A tyrosine projects from one helix of the target site, flanked by an aspartate and an arginine and close to a loop bearing a phenylalanine and a glutamate. The target is a winged helix-turn-helix domain-containing protein from Paenibacillus macerans, and the binder is an antibody Fv. All structures and binding outcomes here are computed, and none comes from an assay.

Target: MKNDLPCALSHSEILLLTRLTENLGHIVRYNELLSVLFTEISVSDLQVYISRLRKKIEENPRKPKYLISIKGIGYMLMANRK

Starting design: VH: QVQLQQSGAELVRPGTSVKISCKASGYIETFLGMGWVKQRPGHGLEWIGDINDEIDKINYNEKFKGKATLTADTSSSTAYMQLSSLTSEDSAVYFCATKRDGKMYWGQGTTLTVSS VL: DIQMTQSSSSFSVSLGDRTTITCKASEDISVILAWFQQKPGNAPRLLISGSSRLQTGVPSRFSGSGSGKDYTLSITSLQTEDVATYYCQQYRKSPRTFGGGTKLEIK

Numbering runs sequentially along each chain, without an antibody scheme. Binder residues carry VH or VL, and all others belong to the target. Each variant is made from the running best and compared with it.

One would expect the VH Lys57Arg variant to bind about as tightly as the starting design. The CDR-H2 lysine packs against Asp45 and forms a salt bridge with it. Arginine keeps the bridge, hydrogen-bonds to the Ser44 backbone and rests on Val48, but the extra reach brings no clear benefit, and lysine stays.

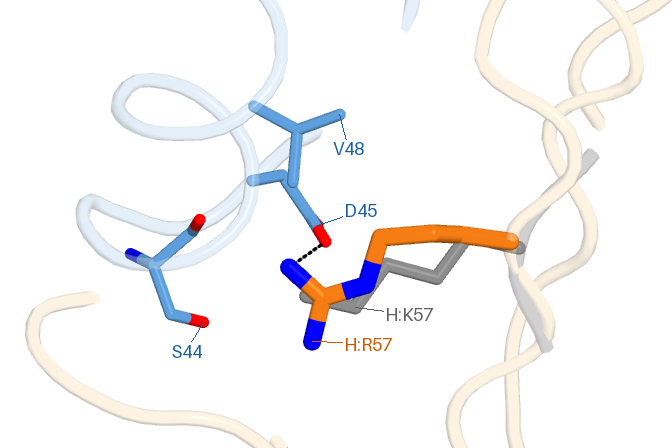
VH Lys57Arg beside Ser44, Asp45 and Val48, with the old side chain gray, the new one orange and target residues blue. Only one of the repeated predictions is pictured each time, with dashes for its possible hydrogen bonds; some don't hold up in repeat predictions, and the text doesn't count them.

Computed for VH Glu54Gln: much weaker binding. This CDR-H2 glutamate hydrogen-bonds to Ser12 and Tyr49 and lies against the tyrosine ring, while its backbone bonds to Arg52. The variant has no reliable pose. Since glutamine is nearly the same shape, the loss suggests that these hydroxyls prefer a charged acceptor.

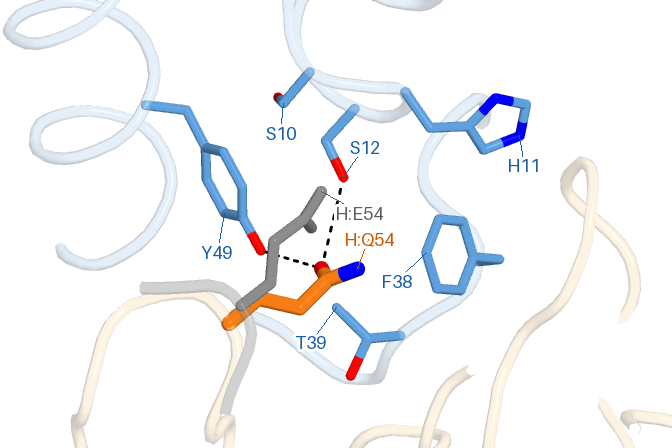
VH Glu54Gln with Ser10, His11, Ser12, Phe38, Thr39 and Tyr49.

VH Phe31Pro has no real effect on predicted binding. The CDR-H1 phenylalanine rests on Phe38, whereas proline makes no lasting contact. That aromatic pairing appears dispensable, though with nothing gained the change is not kept.

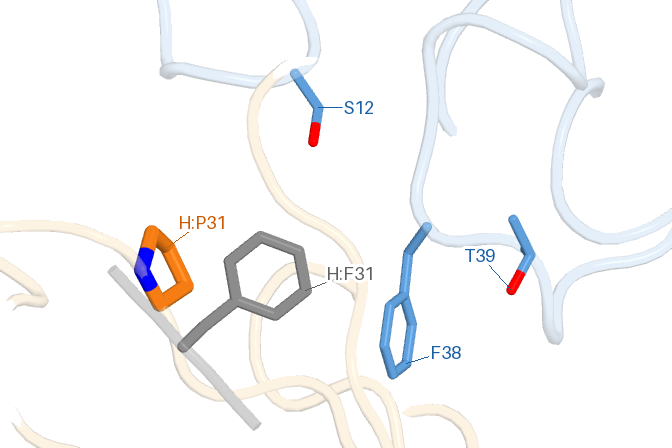
VH Phe31Pro near Ser12, Phe38 and Thr39.

The modelled outcome of VL Ile32Val is essentially no change. In CDR-L1, isoleucine lies against Tyr30, Asn31 and Val43. The shorter valine gives up Asn31 but holds the others, and the VL Ser94 backbone gains a hydrogen bond to Ser44. Either branched side chain seems to suit this patch, and isoleucine remains.

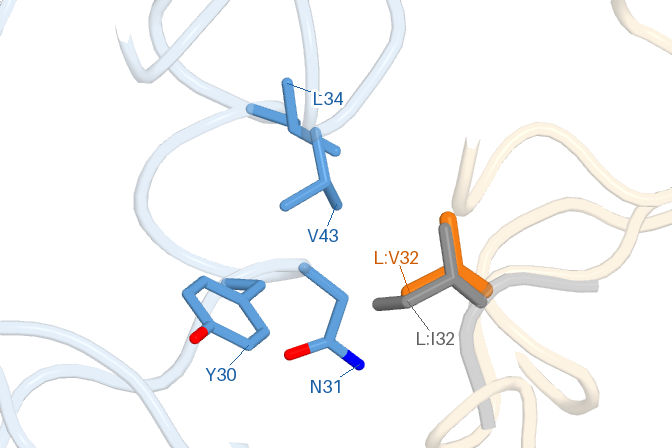
VL Ile32Val among Tyr30, Asn31, Leu34 and Val43.

If VH Asn52Trp + VH Arg100Leu + VL Tyr91Arg is applied, predicted binding falls sharply. Beforehand, VH Asn52 hydrogen-bonds to Tyr49, VH Arg100 grazes Phe38, and VL Tyr91 in CDR-L3 sits on Leu34. No dependable pose emerges afterward. A bulky ring at a small polar site or a charge beside leucine could each do harm, but their effects cannot be separated.

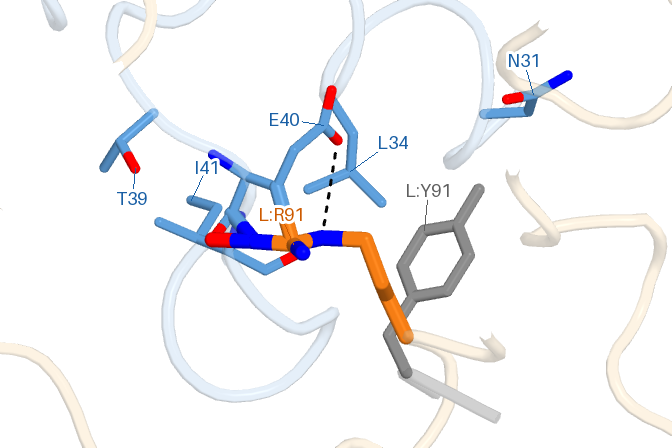
VL Tyr91Arg with Asn31, Leu34, Thr39, Glu40 and Ile41.

One would expect VH Ile55Tyr + VH Thr98Ser + VL Tyr91Trp to bind far more weakly than the running best. VH Ile55 nestles among Val48, Tyr49 and Arg52, VH Thr98 only brushes Phe38 and Glu40, and VL Tyr91 covers Leu34. The variant's placement is uncertain. Crowding by either larger ring is plausible, though neither is tested alone.

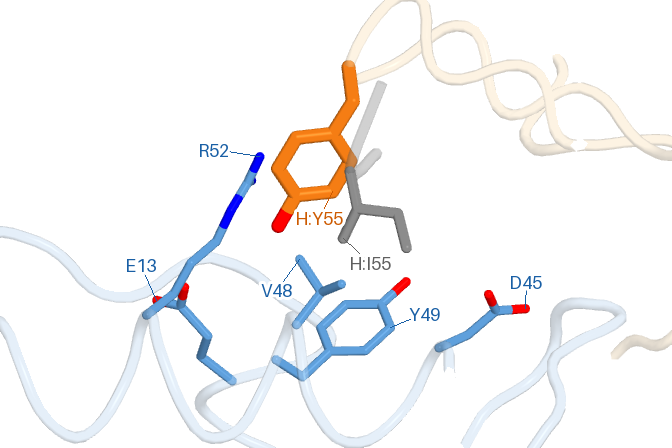
VH Ile55Tyr, laid onto the earlier design's pose, with Glu13, Asp45, Val48, Tyr49 and Arg52.

Computed for VH Lys99Glu + VL Ser30Gly + VL Arg96Tyr: a large loss of binding, with no trustworthy pose. VL Arg96 normally forms a salt bridge with Glu40 and hydrogen-bonds to the Ile41 backbone. VH Lys99 in CDR-H3 lies lightly along the same loop, and VL Ser30 skims Gly72. Removing positive charges and adding an acid near Glu40 is a likely cause, but no single change can be blamed.

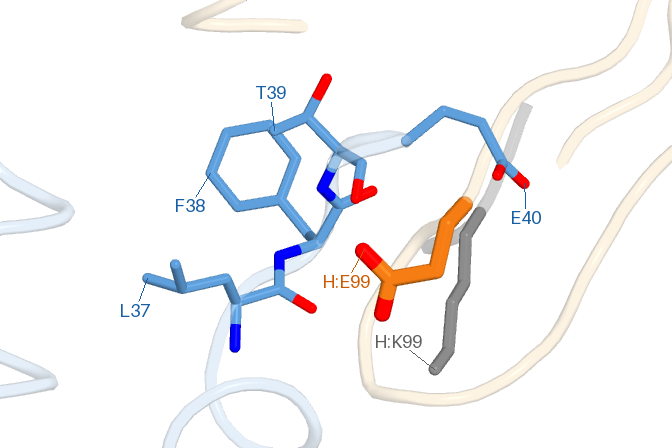
VH Lys99Glu, laid onto the earlier design's pose, beside Leu37, Phe38, Thr39 and Glu40.

VH Arg100Lys leaves predicted binding about where it is. Both side chains are positive, and both only graze Phe38, consistent with a peripheral position. VH Lys99 settles onto Thr39 and VL Arg96 bonds to the Glu40 backbone, without a net gain. The starting design is still the running best.

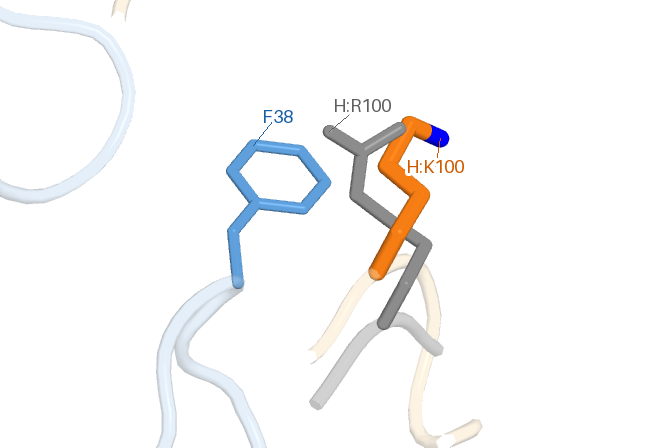
VH Arg100Lys next to Phe38.

The predicted outcome of VH Phe31Tyr + VH Glu54Thr + VH Asn59Ser is a loss. The original residues respectively contact Phe38, bond to Ser12 and Tyr49, and bond to Asp45. Their replacements cannot be placed with confidence. Given the glutamine result, losing the acid at VH 54 may contribute, although the other changes could too.

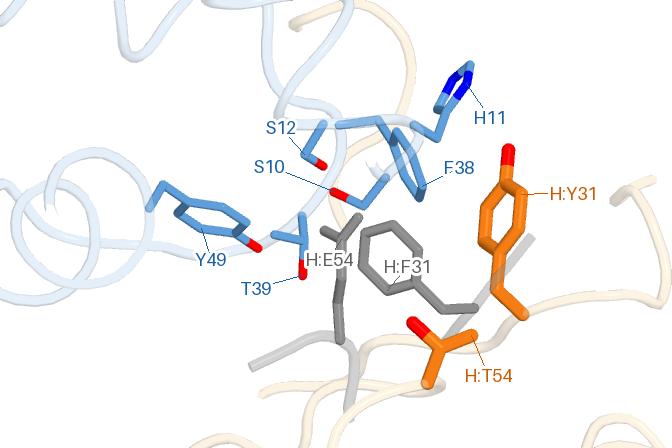
VH Glu54Thr and VH Phe31Tyr, laid onto the earlier design's pose, with Ser10, His11, Ser12, Phe38, Thr39 and Tyr49.

With VH Glu54Arg applied, modelled binding goes down. A long, positive donor replaces the acceptor serving Ser12 and Tyr49, close to Arg52, and the pose is again unresolved. This fits a preference for an acid, but does not explain why arginine costs less than glutamine.

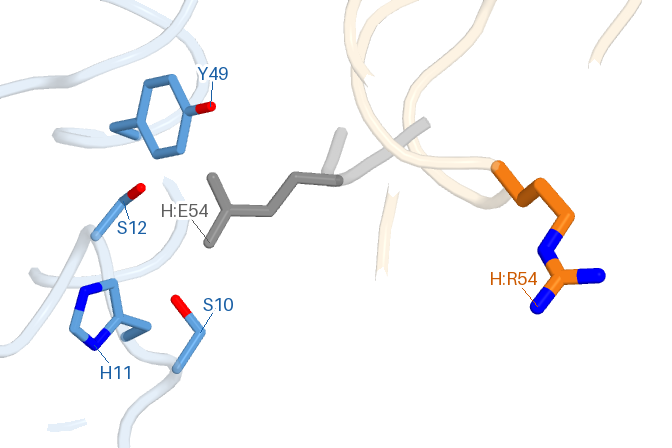
VH Glu54Arg, laid onto the earlier design's pose, with Ser10, His11, Ser12 and Tyr49.

One would expect the VL Ser30Gln variant to bind more tightly than the running best. Serine in CDR-L1 hardly reaches Gly72, while the longer glutamine hydrogen-bonds to its backbone. That added anchor apparently outweighs the loss of the bond from VL Arg96 to the Ile41 backbone. This variant becomes the running best.

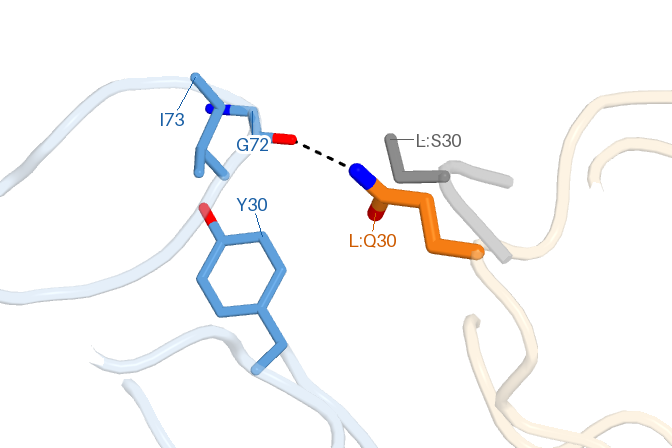
VL Ser30Gln with Tyr30, Gly72 and Ile73.

Computed for VL Gly50Tyr: far weaker binding. The CDR-L2 glycine sits just at Asn31, whereas tyrosine only brushes Arg29 in a shifted pose. VL Gln30 loses its bond to Gly72, VL Val31 leaves Asn31, and even VH Glu54 loses the Ser12 backbone. The ring probably does not fit and displaces the whole Fv.

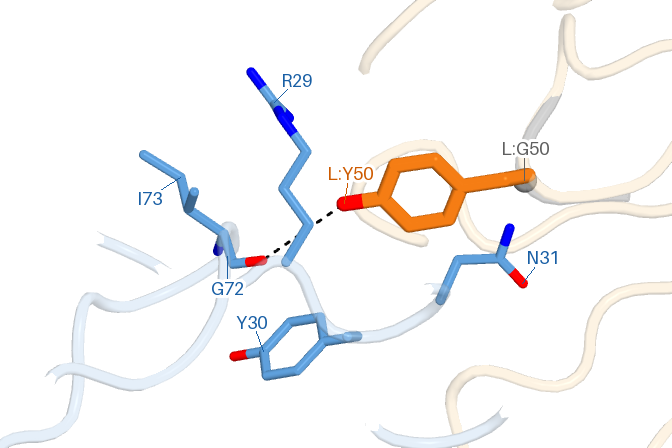
VL Gly50Tyr, with the old binder laid onto the new pose, near Arg29, Tyr30, Asn31, Gly72 and Ile73.

VH Gly33Tyr + VH Lys57Gln + VL Val31Ala improves predicted binding. The new CDR-H1 tyrosine lies on Thr39, where glycine makes no steady contact. Glutamine rests on Val48, giving up the lysine's salt bridge with Asp45 and hydrogen bond to Ser44. Alanine trades valine's packing on Asn31 for a backbone hydrogen bond to it. Credit cannot be divided, but the salt bridge seems expendable in this combination. All three changes enter the running best.

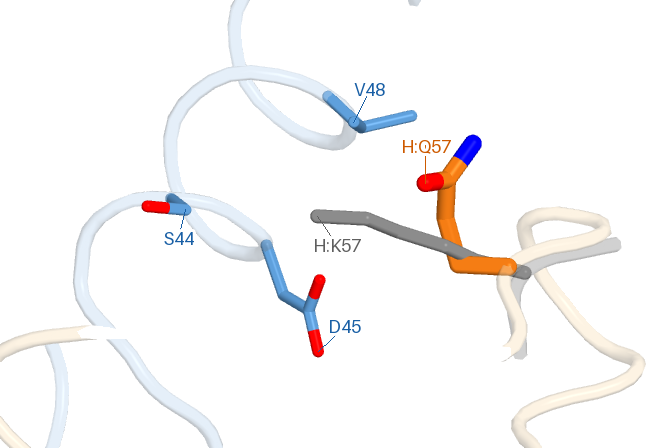
VH Lys57Gln beside Ser44, Asp45 and Val48.

For VL Arg53His, the modelled outcome is a loss. The CDR-L2 arginine hydrogen-bonds to Asn31 and lies along Ser35. Histidine holds no steady contact, presumably because it is too short to span the gap, and VL Tyr91 also stops packing on Glu40. Arginine is retained.

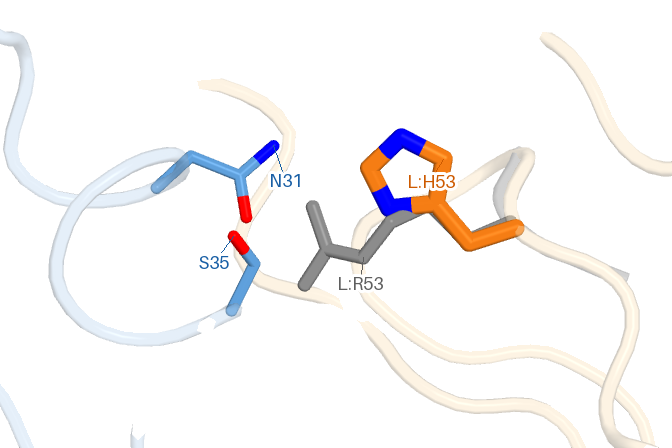
VL Arg53His facing Asn31 and Ser35.

If VH Asp101Tyr is applied, predicted binding stays roughly flat. The CDR-H3 aspartate leans on Phe38, and tyrosine, far from stacking with that ring, makes no persistent contact. As at VH 31, a Phe38 contact goes at little apparent cost. The running best is unchanged.

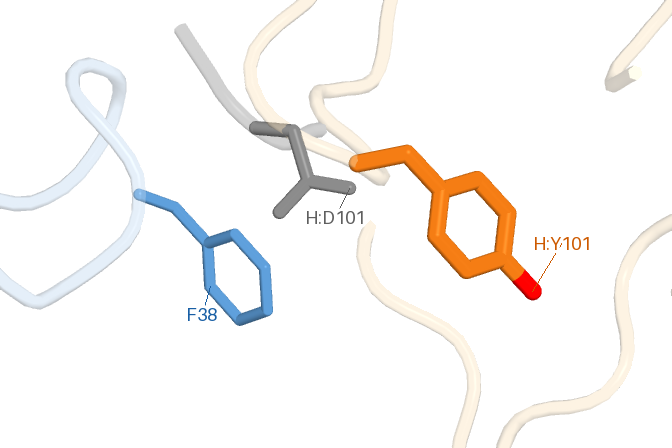
VH Asp101Tyr near Phe38.

One would expect VH Tyr27Ile + VL Gln30Met + VL Tyr91Trp to bind much more weakly. Neither residue at VH 27 steadily engages the target. Methionine cannot supply glutamine's hydrogen bond to Gly72. Tryptophan still lies on Glu40 and bonds backbone to backbone with Val43, but lacks tyrosine's Leu34 contact and hydrogen bond to Glu40. VH Tyr33 picks up Glu40, while VH Asp56 loses a salt bridge with Arg52 and VL Arg92 its backbone bond with Val43. The lost polar contacts may explain the drop, without singling out a change.

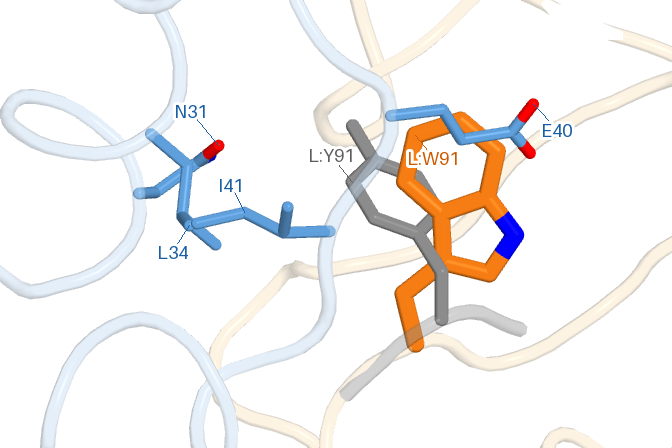
VL Tyr91Trp with Asn31, Leu34, Glu40 and Ile41.

Computed for VH Glu54Asp: tighter binding. Aspartate keeps the hydrogen bonds to Ser12 and Tyr49 and the backbone bond to Arg52, drops one to Ser10, and now also packs on Phe38. Elsewhere, VH Tyr33 gains Phe38 and VL Ser49 gains Glu40, while VL Tyr91 leaves Leu34. A shorter acid may preserve the polar network while letting the target loop sit closer. This is the new running best.

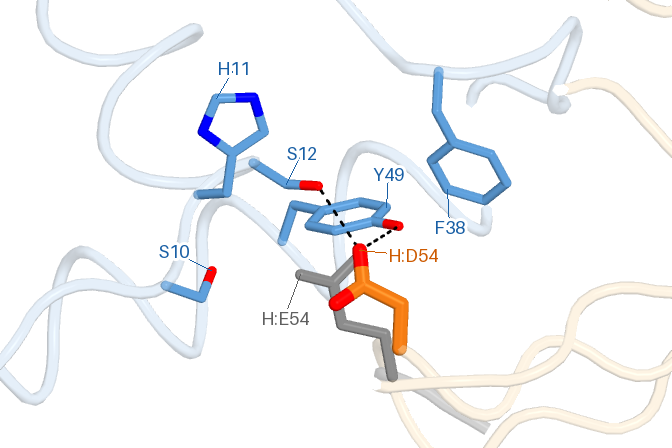
VH Glu54Asp with Ser10, His11, Ser12, Phe38 and Tyr49.

VL Gly50Ser greatly weakens predicted binding. By now the glycine backbone hydrogen-bonds to Asn31, which serine merely brushes. VL Ala31 loses its own bond to Asn31, VH Tyr33 leaves Phe38 and VL Ser49 leaves Glu40, with VH Glu29 gaining Phe38 in exchange. Taken with the tyrosine result, this suggests that there is no room for a side chain, or that the loop needs a backbone shape glycine adopts most easily. Glycine stays.

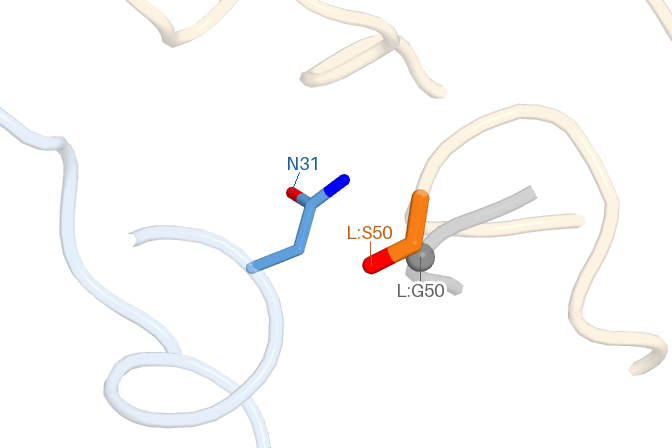
VL Gly50Ser beside Asn31.

The best design overall carries VH Gly33Tyr + VH Glu54Asp + VH Lys57Gln + VL Ser30Gln + VL Val31Ala. It is predicted to bind far better than the start, with a confidently modelled interface.

Final design: VH: QVQLQQSGAELVRPGTSVKISCKASGYIETFLYMGWVKQRPGHGLEWIGDINDDIDQINYNEKFKGKATLTADTSSSTAYMQLSSLTSEDSAVYFCATKRDGKMYWGQGTTLTVSS VL: DIQMTQSSSSFSVSLGDRTTITCKASEDIQAILAWFQQKPGNAPRLLISGSSRLQTGVPSRFSGSGSGKDYTLSITSLQTEDVATYYCQQYRKSPRTFGGGTKLEIK

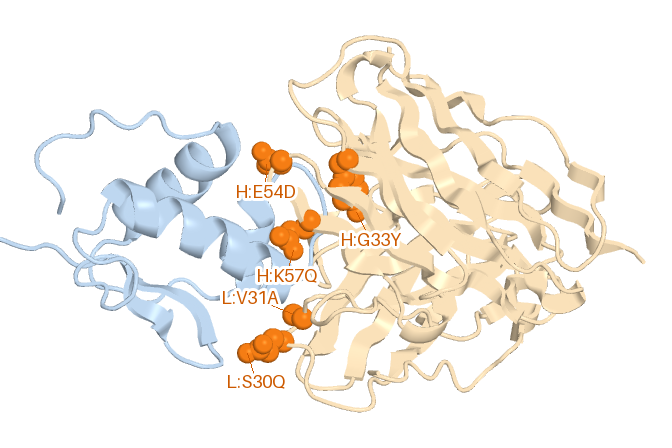
The final complex, with the target pale blue, the binder pale orange and side chains that differ from the start as orange spheres.

Against this target, the predictions favor an acid at VH 54, preferably aspartate, to accept hydrogen bonds from Ser12 and Tyr49. Around Asn31 they favor glycine at VL 50 and a long donor such as arginine at VL 53, with glutamine at VL 30 reaching the Gly72 backbone. Tyrosine at VH 33, glutamine at VH 57 and alanine at VL 31 are supported as a set.

Less certainly, since they are changed only in combinations, the predictions favor keeping VH Asn52 and VH Ile55 against the Tyr49 helix, and VL Tyr91 and the positive VH Lys99 and VL Arg96 around Glu40. VH 31, VH 100, VH 101 and VL 32 tolerate the replacements tried singly. The clearest things to avoid are removing the negative charge at VH 54, adding a side chain at VL 50 and shortening the reach of VL 53.